A minibinder for a Pseudomonas tail fiber assembly protein

The starting design is an 86-residue minibinder that lays two helices against its target, a tail fiber assembly protein from Pseudomonas.

Target sequence: MITLHILVPDLPPQEELPPPALDPVVAAQNQIAHLRAEADYAIRHLQDAVDIDDATAAELTTLKACKKYRVALSRVPEQEGYPLAIDWPAAS

Starting design: SLPSDADLERLFRNFRMTISIVLRHRRRVAGGRPASDAEDRRATRPSLDAFRRVWRKKFPDAPDQLDAAVARARAIVLEVIREVRQ

The binder's first helix reaches from a target loop, around Asp87 and Trp88, to a helical stretch running from Asp23 to Gln31. Its second helix follows the same loop, meeting target Glu80, Leu84 and Asp87. All structures and binding outcomes here are predicted by computation, and none is measured. Each variant is made from and compared with the reference, the best design so far, which is initially the starting design.

What does Asn14Lys do in the binder's first helix?

Result: It is expected to hurt badly. Asn14 hydrogen-bonds to target Asp87 and rests against Trp88, whereas the lysine variant cannot be placed reliably on the target. Lysine's charge might seem to suit an aspartate, but its length probably does not fit here.

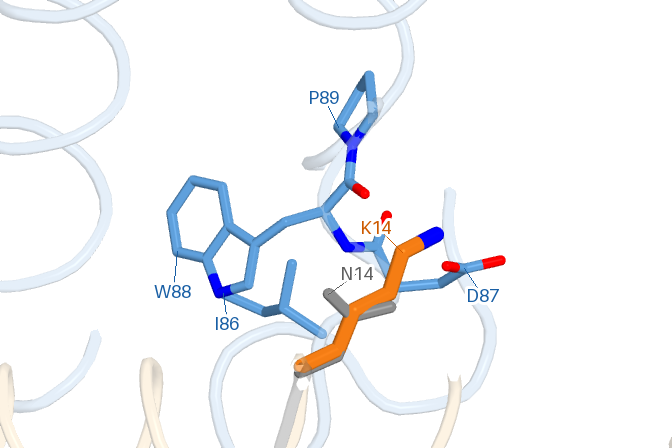
Asn14Lys laid onto the reference pose, with the old side chain in gray, the new one in orange, and target Ile86, Asp87, Trp88 and Pro89 in blue. In every panel, a dashed line is a polar contact in that particular model; the text counts only contacts that most of the models share.

How do Met17Tyr and His25Asp fare together?

Result: The pair is expected to hurt. Met17 lies against target Gln31 and Trp88, and His25, farther along the first helix, against Asp23, Val26 and Ala27. The variant has no dependable binding position, and the effects of the two mutations cannot be separated.

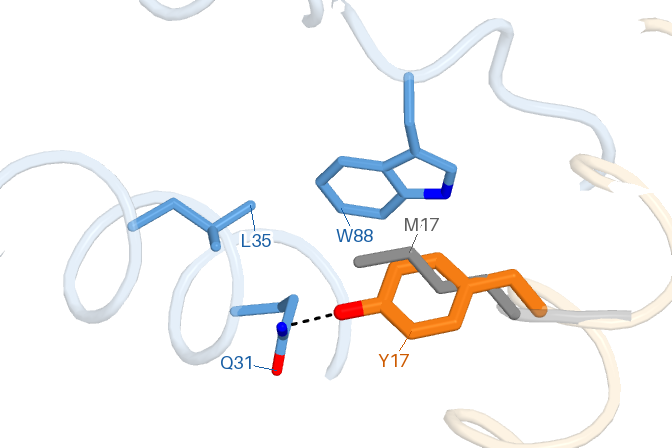
Met17Tyr beside target Gln31, Leu35 and Trp88.

What happens with Arg10Gly, early in the first helix?

Result: This is expected to hurt a great deal. Arg10 forms a salt bridge with target Asp87 and a hydrogen bond to the backbone of Trp88. Glycine has no side chain to make either and also tends to loosen helices, which may explain why the binder's placement becomes uncertain.

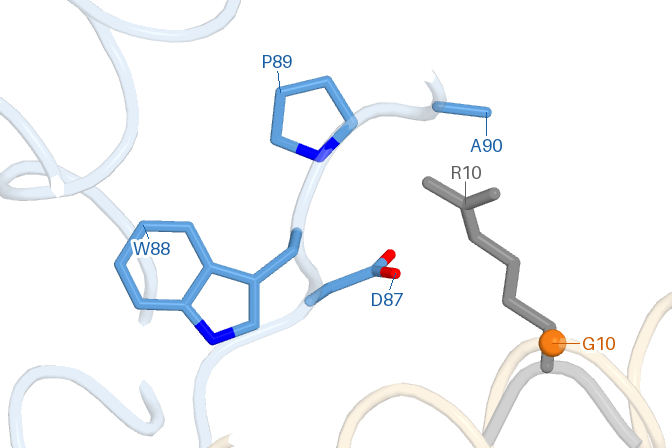
Arg10Gly with target Asp87, Trp88, Pro89 and Ala90.

What about Lys58Tyr, in the second helix?

Result: It is expected to hurt severely. Lys58 makes its own salt bridge to target Asp87, and with tyrosine no convincing complex emerges. A neutral ring is presumably a poor substitute for a positive charge beside this aspartate.

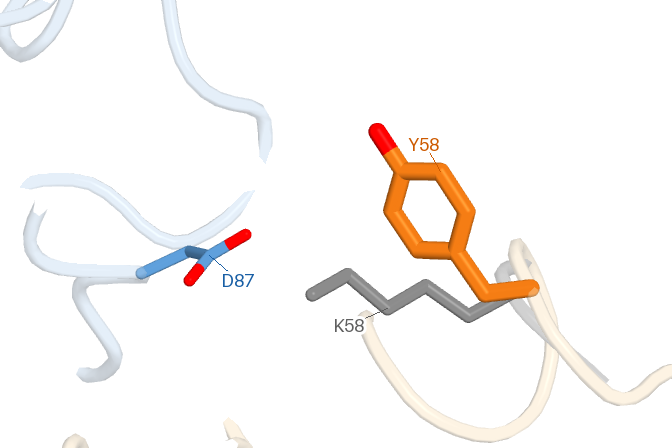
Lys58Tyr laid onto the reference pose, near target Asp87.

How does the first helix take Thr18Tyr?

Result: The mutation is expected to hurt greatly. Thr18 touches target Leu84 and hydrogen-bonds to Trp88. Tyrosine also has a hydroxyl, but holds it much farther out on a bulky ring. The variant finds no settled position, suggesting that the space is too tight.

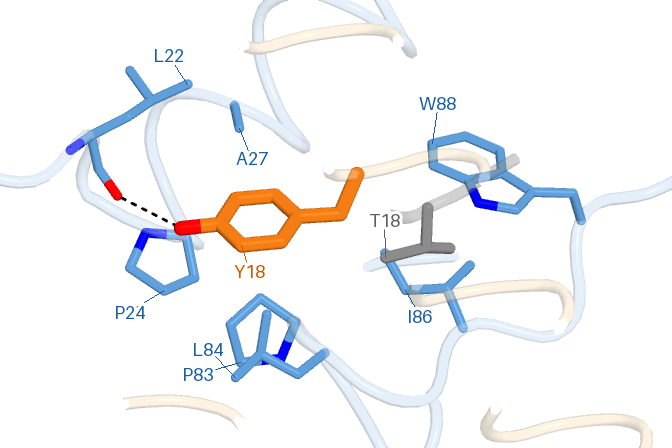
Thr18Tyr among target Pro24, Ala27, Leu84, Ile86 and Trp88.

What comes of combining Met17Arg in the first helix with Arg42Ala in the second?

Result: Together they are expected to help, and both are carried into the new reference. Arg17 keeps methionine's contact with target Trp88 but not with Gln31, while position 42 has no lasting target contact before or after. Elsewhere, binder Thr18 gains contact with target Ile86, including a hydrogen bond to its backbone, and binder Arg53 gains a salt bridge to Glu80. Binder Pro46 and Ser47 stop packing against Leu84. Arginine often lies well against a tryptophan ring, but neither mutation can be credited alone.

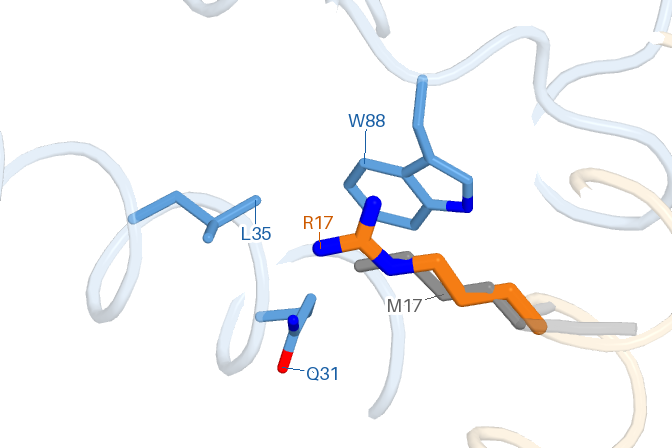
Met17Arg beside target Gln31, Leu35 and Trp88.

What does His25Asn do to this reference?

Result: It is expected to hurt sharply. The histidine ring sits against target Asp23, Val26 and Ala27, and with asparagine the model cannot place the binder with confidence. The smaller amide probably covers this helical surface less well.

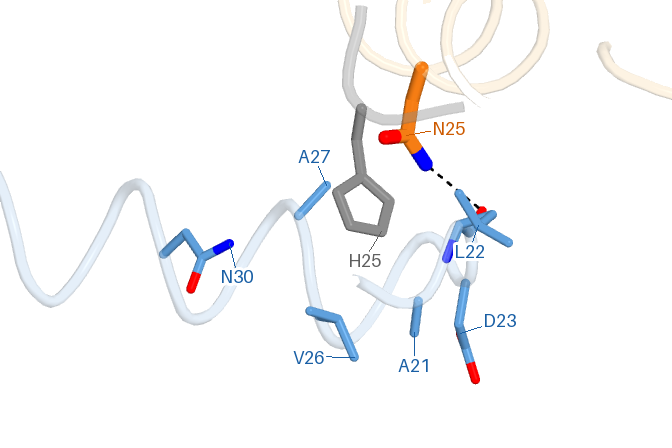
His25Asn facing target Asp23, Val26, Ala27 and Asn30.

How does Lys58Tyr fare now that the binder carries Arg17 and Ala42?

Result: Again it is expected to hurt severely. Lys58 still pairs with target Asp87 in the reference, and tyrosine again leaves the complex ill defined. The same outcome in both backgrounds strengthens the inference that this salt bridge matters.

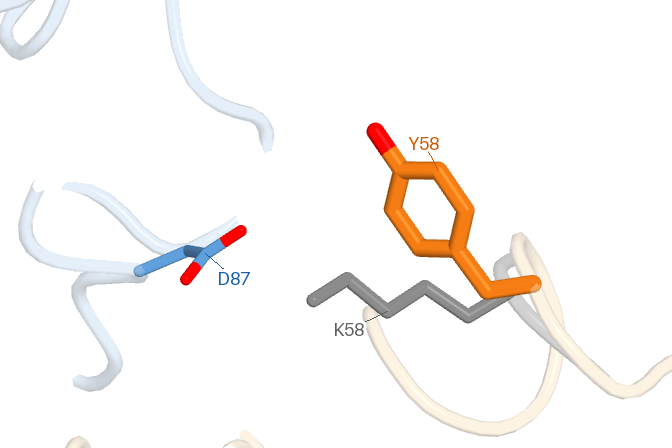
Lys58Tyr overlaid on the current reference pose, with target Asp87.

What follows from Asn14Glu together with Arg17Val?

Result: The combination is expected to hurt badly. In the reference, Asn14 hydrogen-bonds to target Asp87, and both binder residues touch Trp88. The variant has no trustworthy placement. Glutamate may repel Asp87 and valine may be too short to reach Trp88, though their shares are unknown.

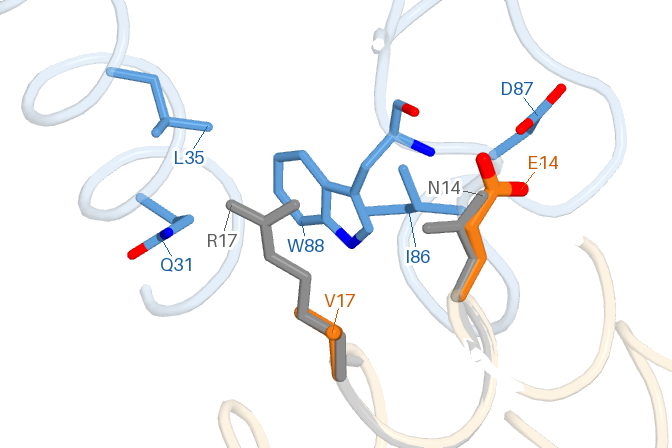
Asn14Glu and Arg17Val laid onto the reference pose, near target Gln31, Leu35, Asp87 and Trp88.

What does His25Asp do by itself?

Result: Alone, it is expected to hurt a great deal. Histidine's contacts with target Asp23, Val26 and Ala27 give way to an uncertain arrangement. Aspartate could be repelled by Asp23, but neutral asparagine also fares poorly, so loss of the ring is the likelier common cause.

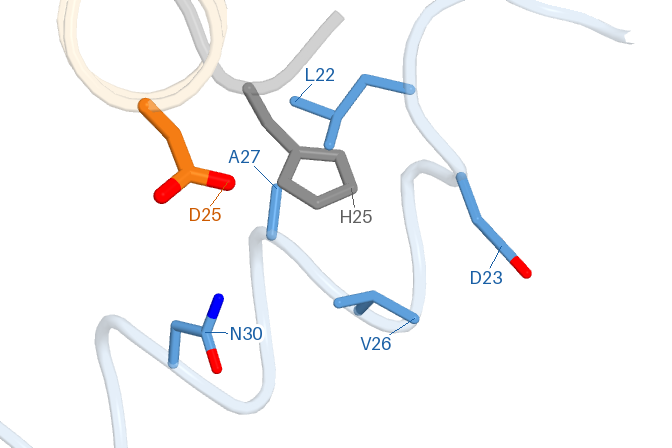
His25Asp facing target Asp23, Val26, Ala27 and Asn30.

How does the binder respond to Asn14Val with Thr18Leu?

Result: These mutations are expected to hurt greatly. Asn14 hydrogen-bonds to target Asp87, and Thr18 to Trp88 and the backbone of Ile86. Nonpolar side chains cannot supply those bonds, a plausible reason why the variant does not dock reliably, although either mutation might be responsible.

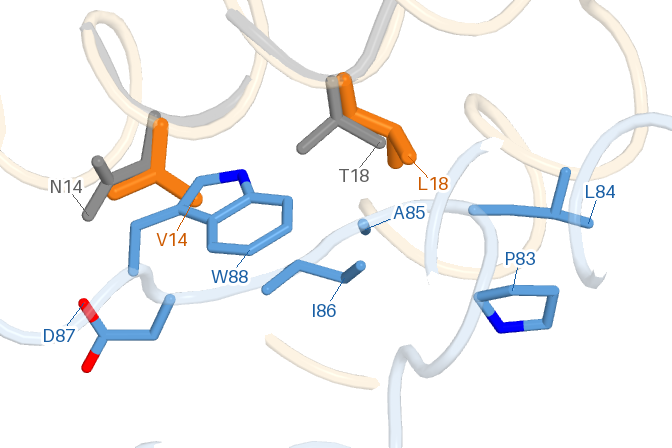
Asn14Val and Thr18Leu laid onto the reference pose, along the target loop from Pro83 to Trp88.

What about Arg26Leu and Ser47Glu, one in each helix?

Result: The pair is expected to hurt heavily. In the reference, Arg26 forms a salt bridge with target Asp23, while Ser47 only grazes Leu84. No clear binding arrangement is predicted for the variant. The cause could be the lost charge pair, a new charge beside a leucine, or both.

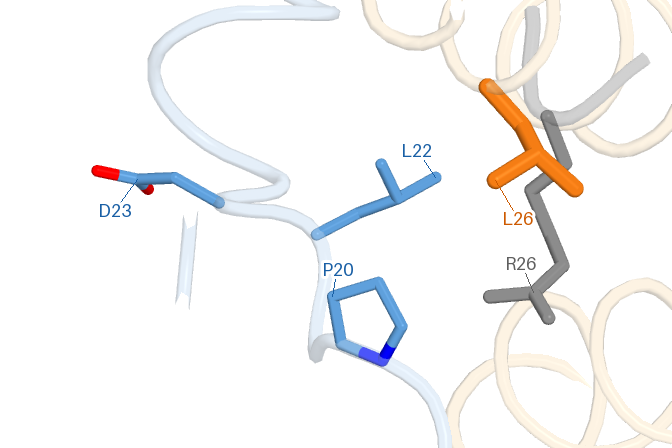
Arg26Leu near target Pro20, Leu22 and Asp23.

What does Leu2Pro do, in the loop at the binder's N-terminus?

Result: It is expected to help greatly, and the variant becomes the reference. Neither leucine nor proline makes a persistent contact with the target here, so the contacts do not explain the gain.

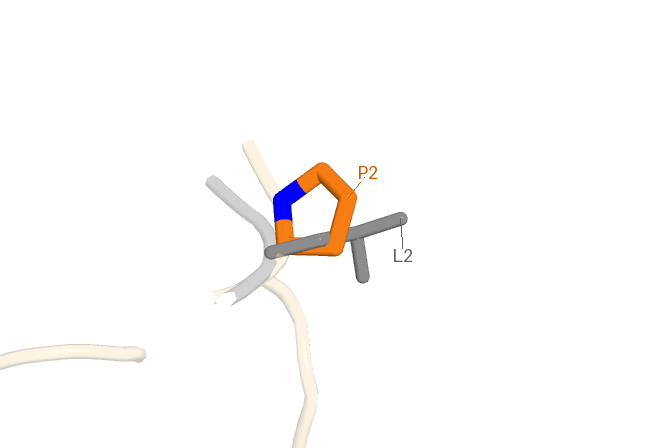
Leu2Pro, with no target residue close enough to be drawn.

How do Arg10Ile and Asn14Tyr fare as a pair?

Result: They are expected to hurt badly. Arg10 and Asn14 both engage target Asp87 and Trp88, and without them the binder's position is unresolved. Isoleucine cannot form the salt bridge and tyrosine may crowd the loop, so both could contribute.

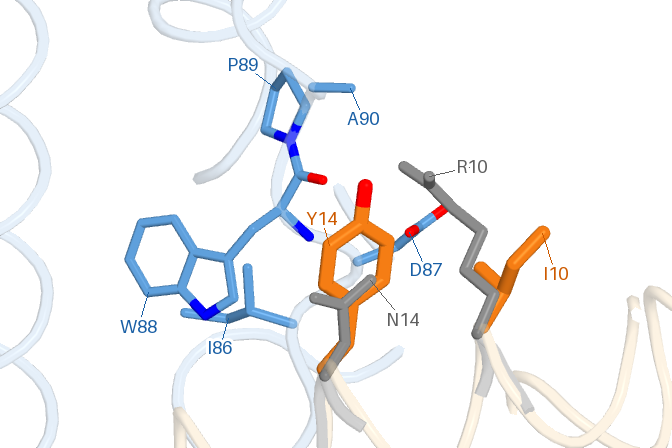
Arg10Ile and Asn14Tyr laid onto the reference pose, along the target from Ile86 to Ala90.

What is the effect of Phe51Met, in the second helix?

Result: This is expected to hurt severely. Phe51 only brushes target Ala85, yet the methionine variant has no reliable placement. So faint a contact does not account for the loss, though the ring may help hold the binder's own helices in position.

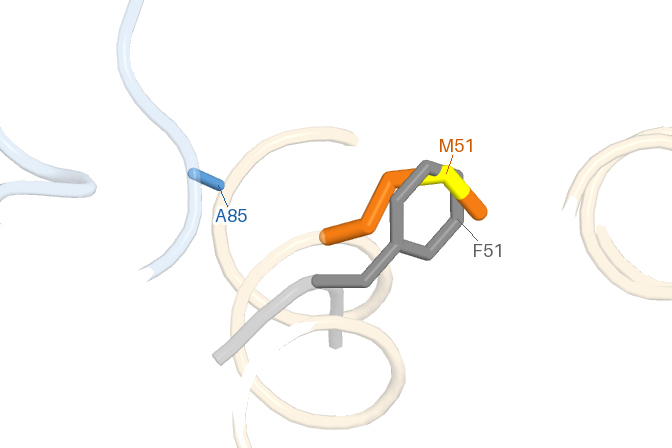
Phe51Met near target Ala85.

What happens two residues farther along, with Arg53Asn?

Result: It is expected to hurt a great deal. Arg53 lies against target Glu80, forming a salt bridge with its side chain and a hydrogen bond to its backbone, whereas Asn53 keeps no regular target contact. Binder Ser47 gains a hydrogen bond to the backbone of Leu84, and binder Thr18 loses its packing against Ile86. Asparagine probably lacks the reach and charge that Glu80 calls for.

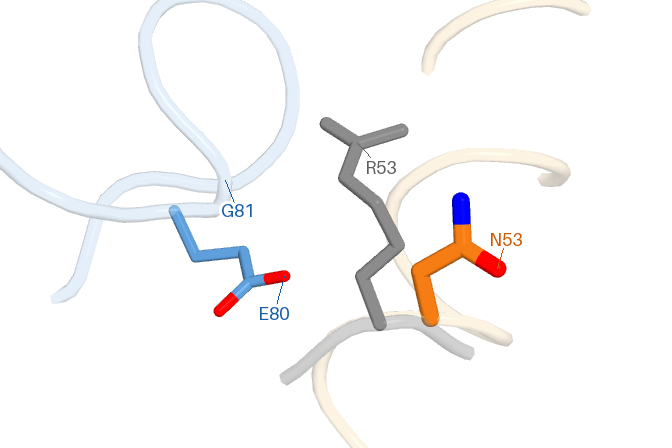
Arg53Asn with target Glu80 and Gly81.

What does Ala43Phe do, earlier in the second helix?

Result: The mutation is expected to help, and it joins the reference. Ala43 has no consistent contact with the target, but Phe43 rests against Leu84. The larger nonpolar side chain likely spans the gap and shields more of that leucine from water.

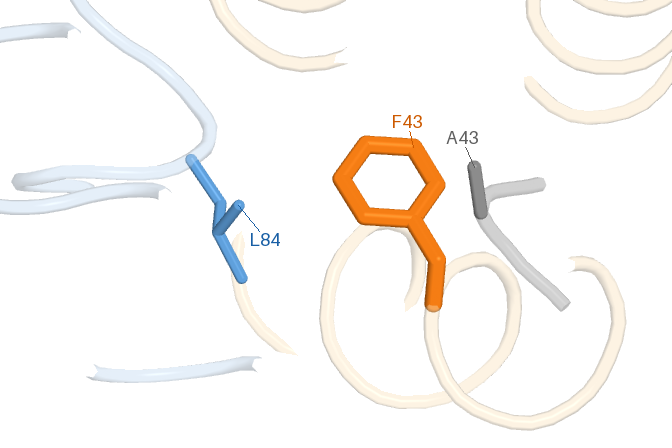
Ala43Phe beside target Leu84.

What comes of Asn14Ile combined with Ser47Trp?

Result: Together they are expected to hurt heavily. Asn14 hydrogen-bonds to target Asp87 and Ser47 just skims Leu84, while the variant cannot be positioned with any certainty. Isoleucine gives up the hydrogen bond and tryptophan may be too bulky, but neither mutation is tested alone.

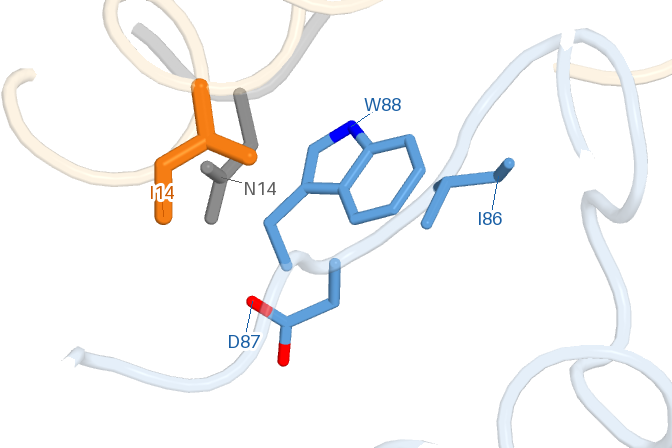
Asn14Ile laid onto the reference pose, with target Ile86, Asp87 and Trp88.

The best design overall carries Leu2Pro, Met17Arg, Arg42Ala and Ala43Phe. It is predicted to bind far better than the starting design, and its interface is modelled with confidence.

Final design: SPPSDADLERLFRNFRRTISIVLRHRRRVAGGRPASDAEDRAFTRPSLDAFRRVWRKKFPDAPDQLDAAVARARAIVLEVIREVRQ

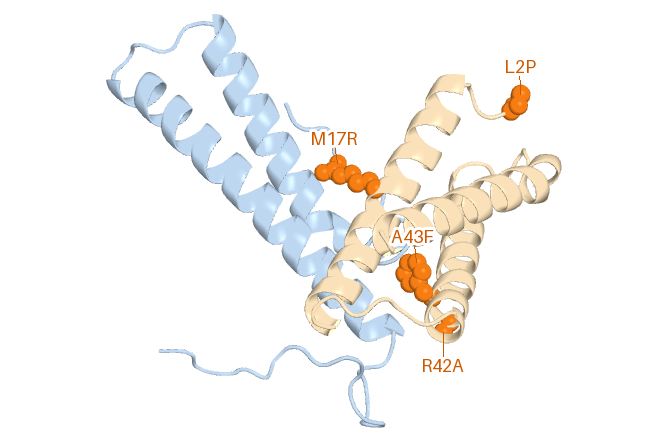
The whole final complex, with the target in pale blue, the binder in pale orange, and the side chains changed by Leu2Pro, Met17Arg, Arg42Ala and Ala43Phe as orange spheres.

Against this target, the predictions favor long, positively charged side chains facing the acidic residues of the loop: binder Arg10 and Lys58 for target Asp87, and binder Arg53 for target Glu80. Close to the loop they favor compact hydrogen-bonding residues, with binder Asn14 meeting Asp87, and binder Thr18 meeting Trp88 and the backbone of Ile86.

Around these polar contacts, the predictions favor covering the target's nonpolar surface. Phenylalanine at binder position 43 joins Pro46 and Ala50 around target Leu84, and the ring of binder His25 covers target Val26 and Ala27. Binder Ile21 and Val22 also lie against the target's helical stretch, though neither is varied. Arginine at binder position 17 appears to suit target Trp88, but its benefit is seen only together with Ala42.

The predictions argue against removing those positive charges, putting larger side chains at binder position 14 or 18, or trading His25 for a smaller polar residue. Nonpolar replacements at 14 and 18, glutamate or tryptophan at 47, and leucine at 26 also look unfavorable, although that evidence comes only from paired mutations. They also favor the binder's Pro2 and Phe51, which have little or no target contact, so a residue at or beyond the edge of the interface should not be assumed free to change.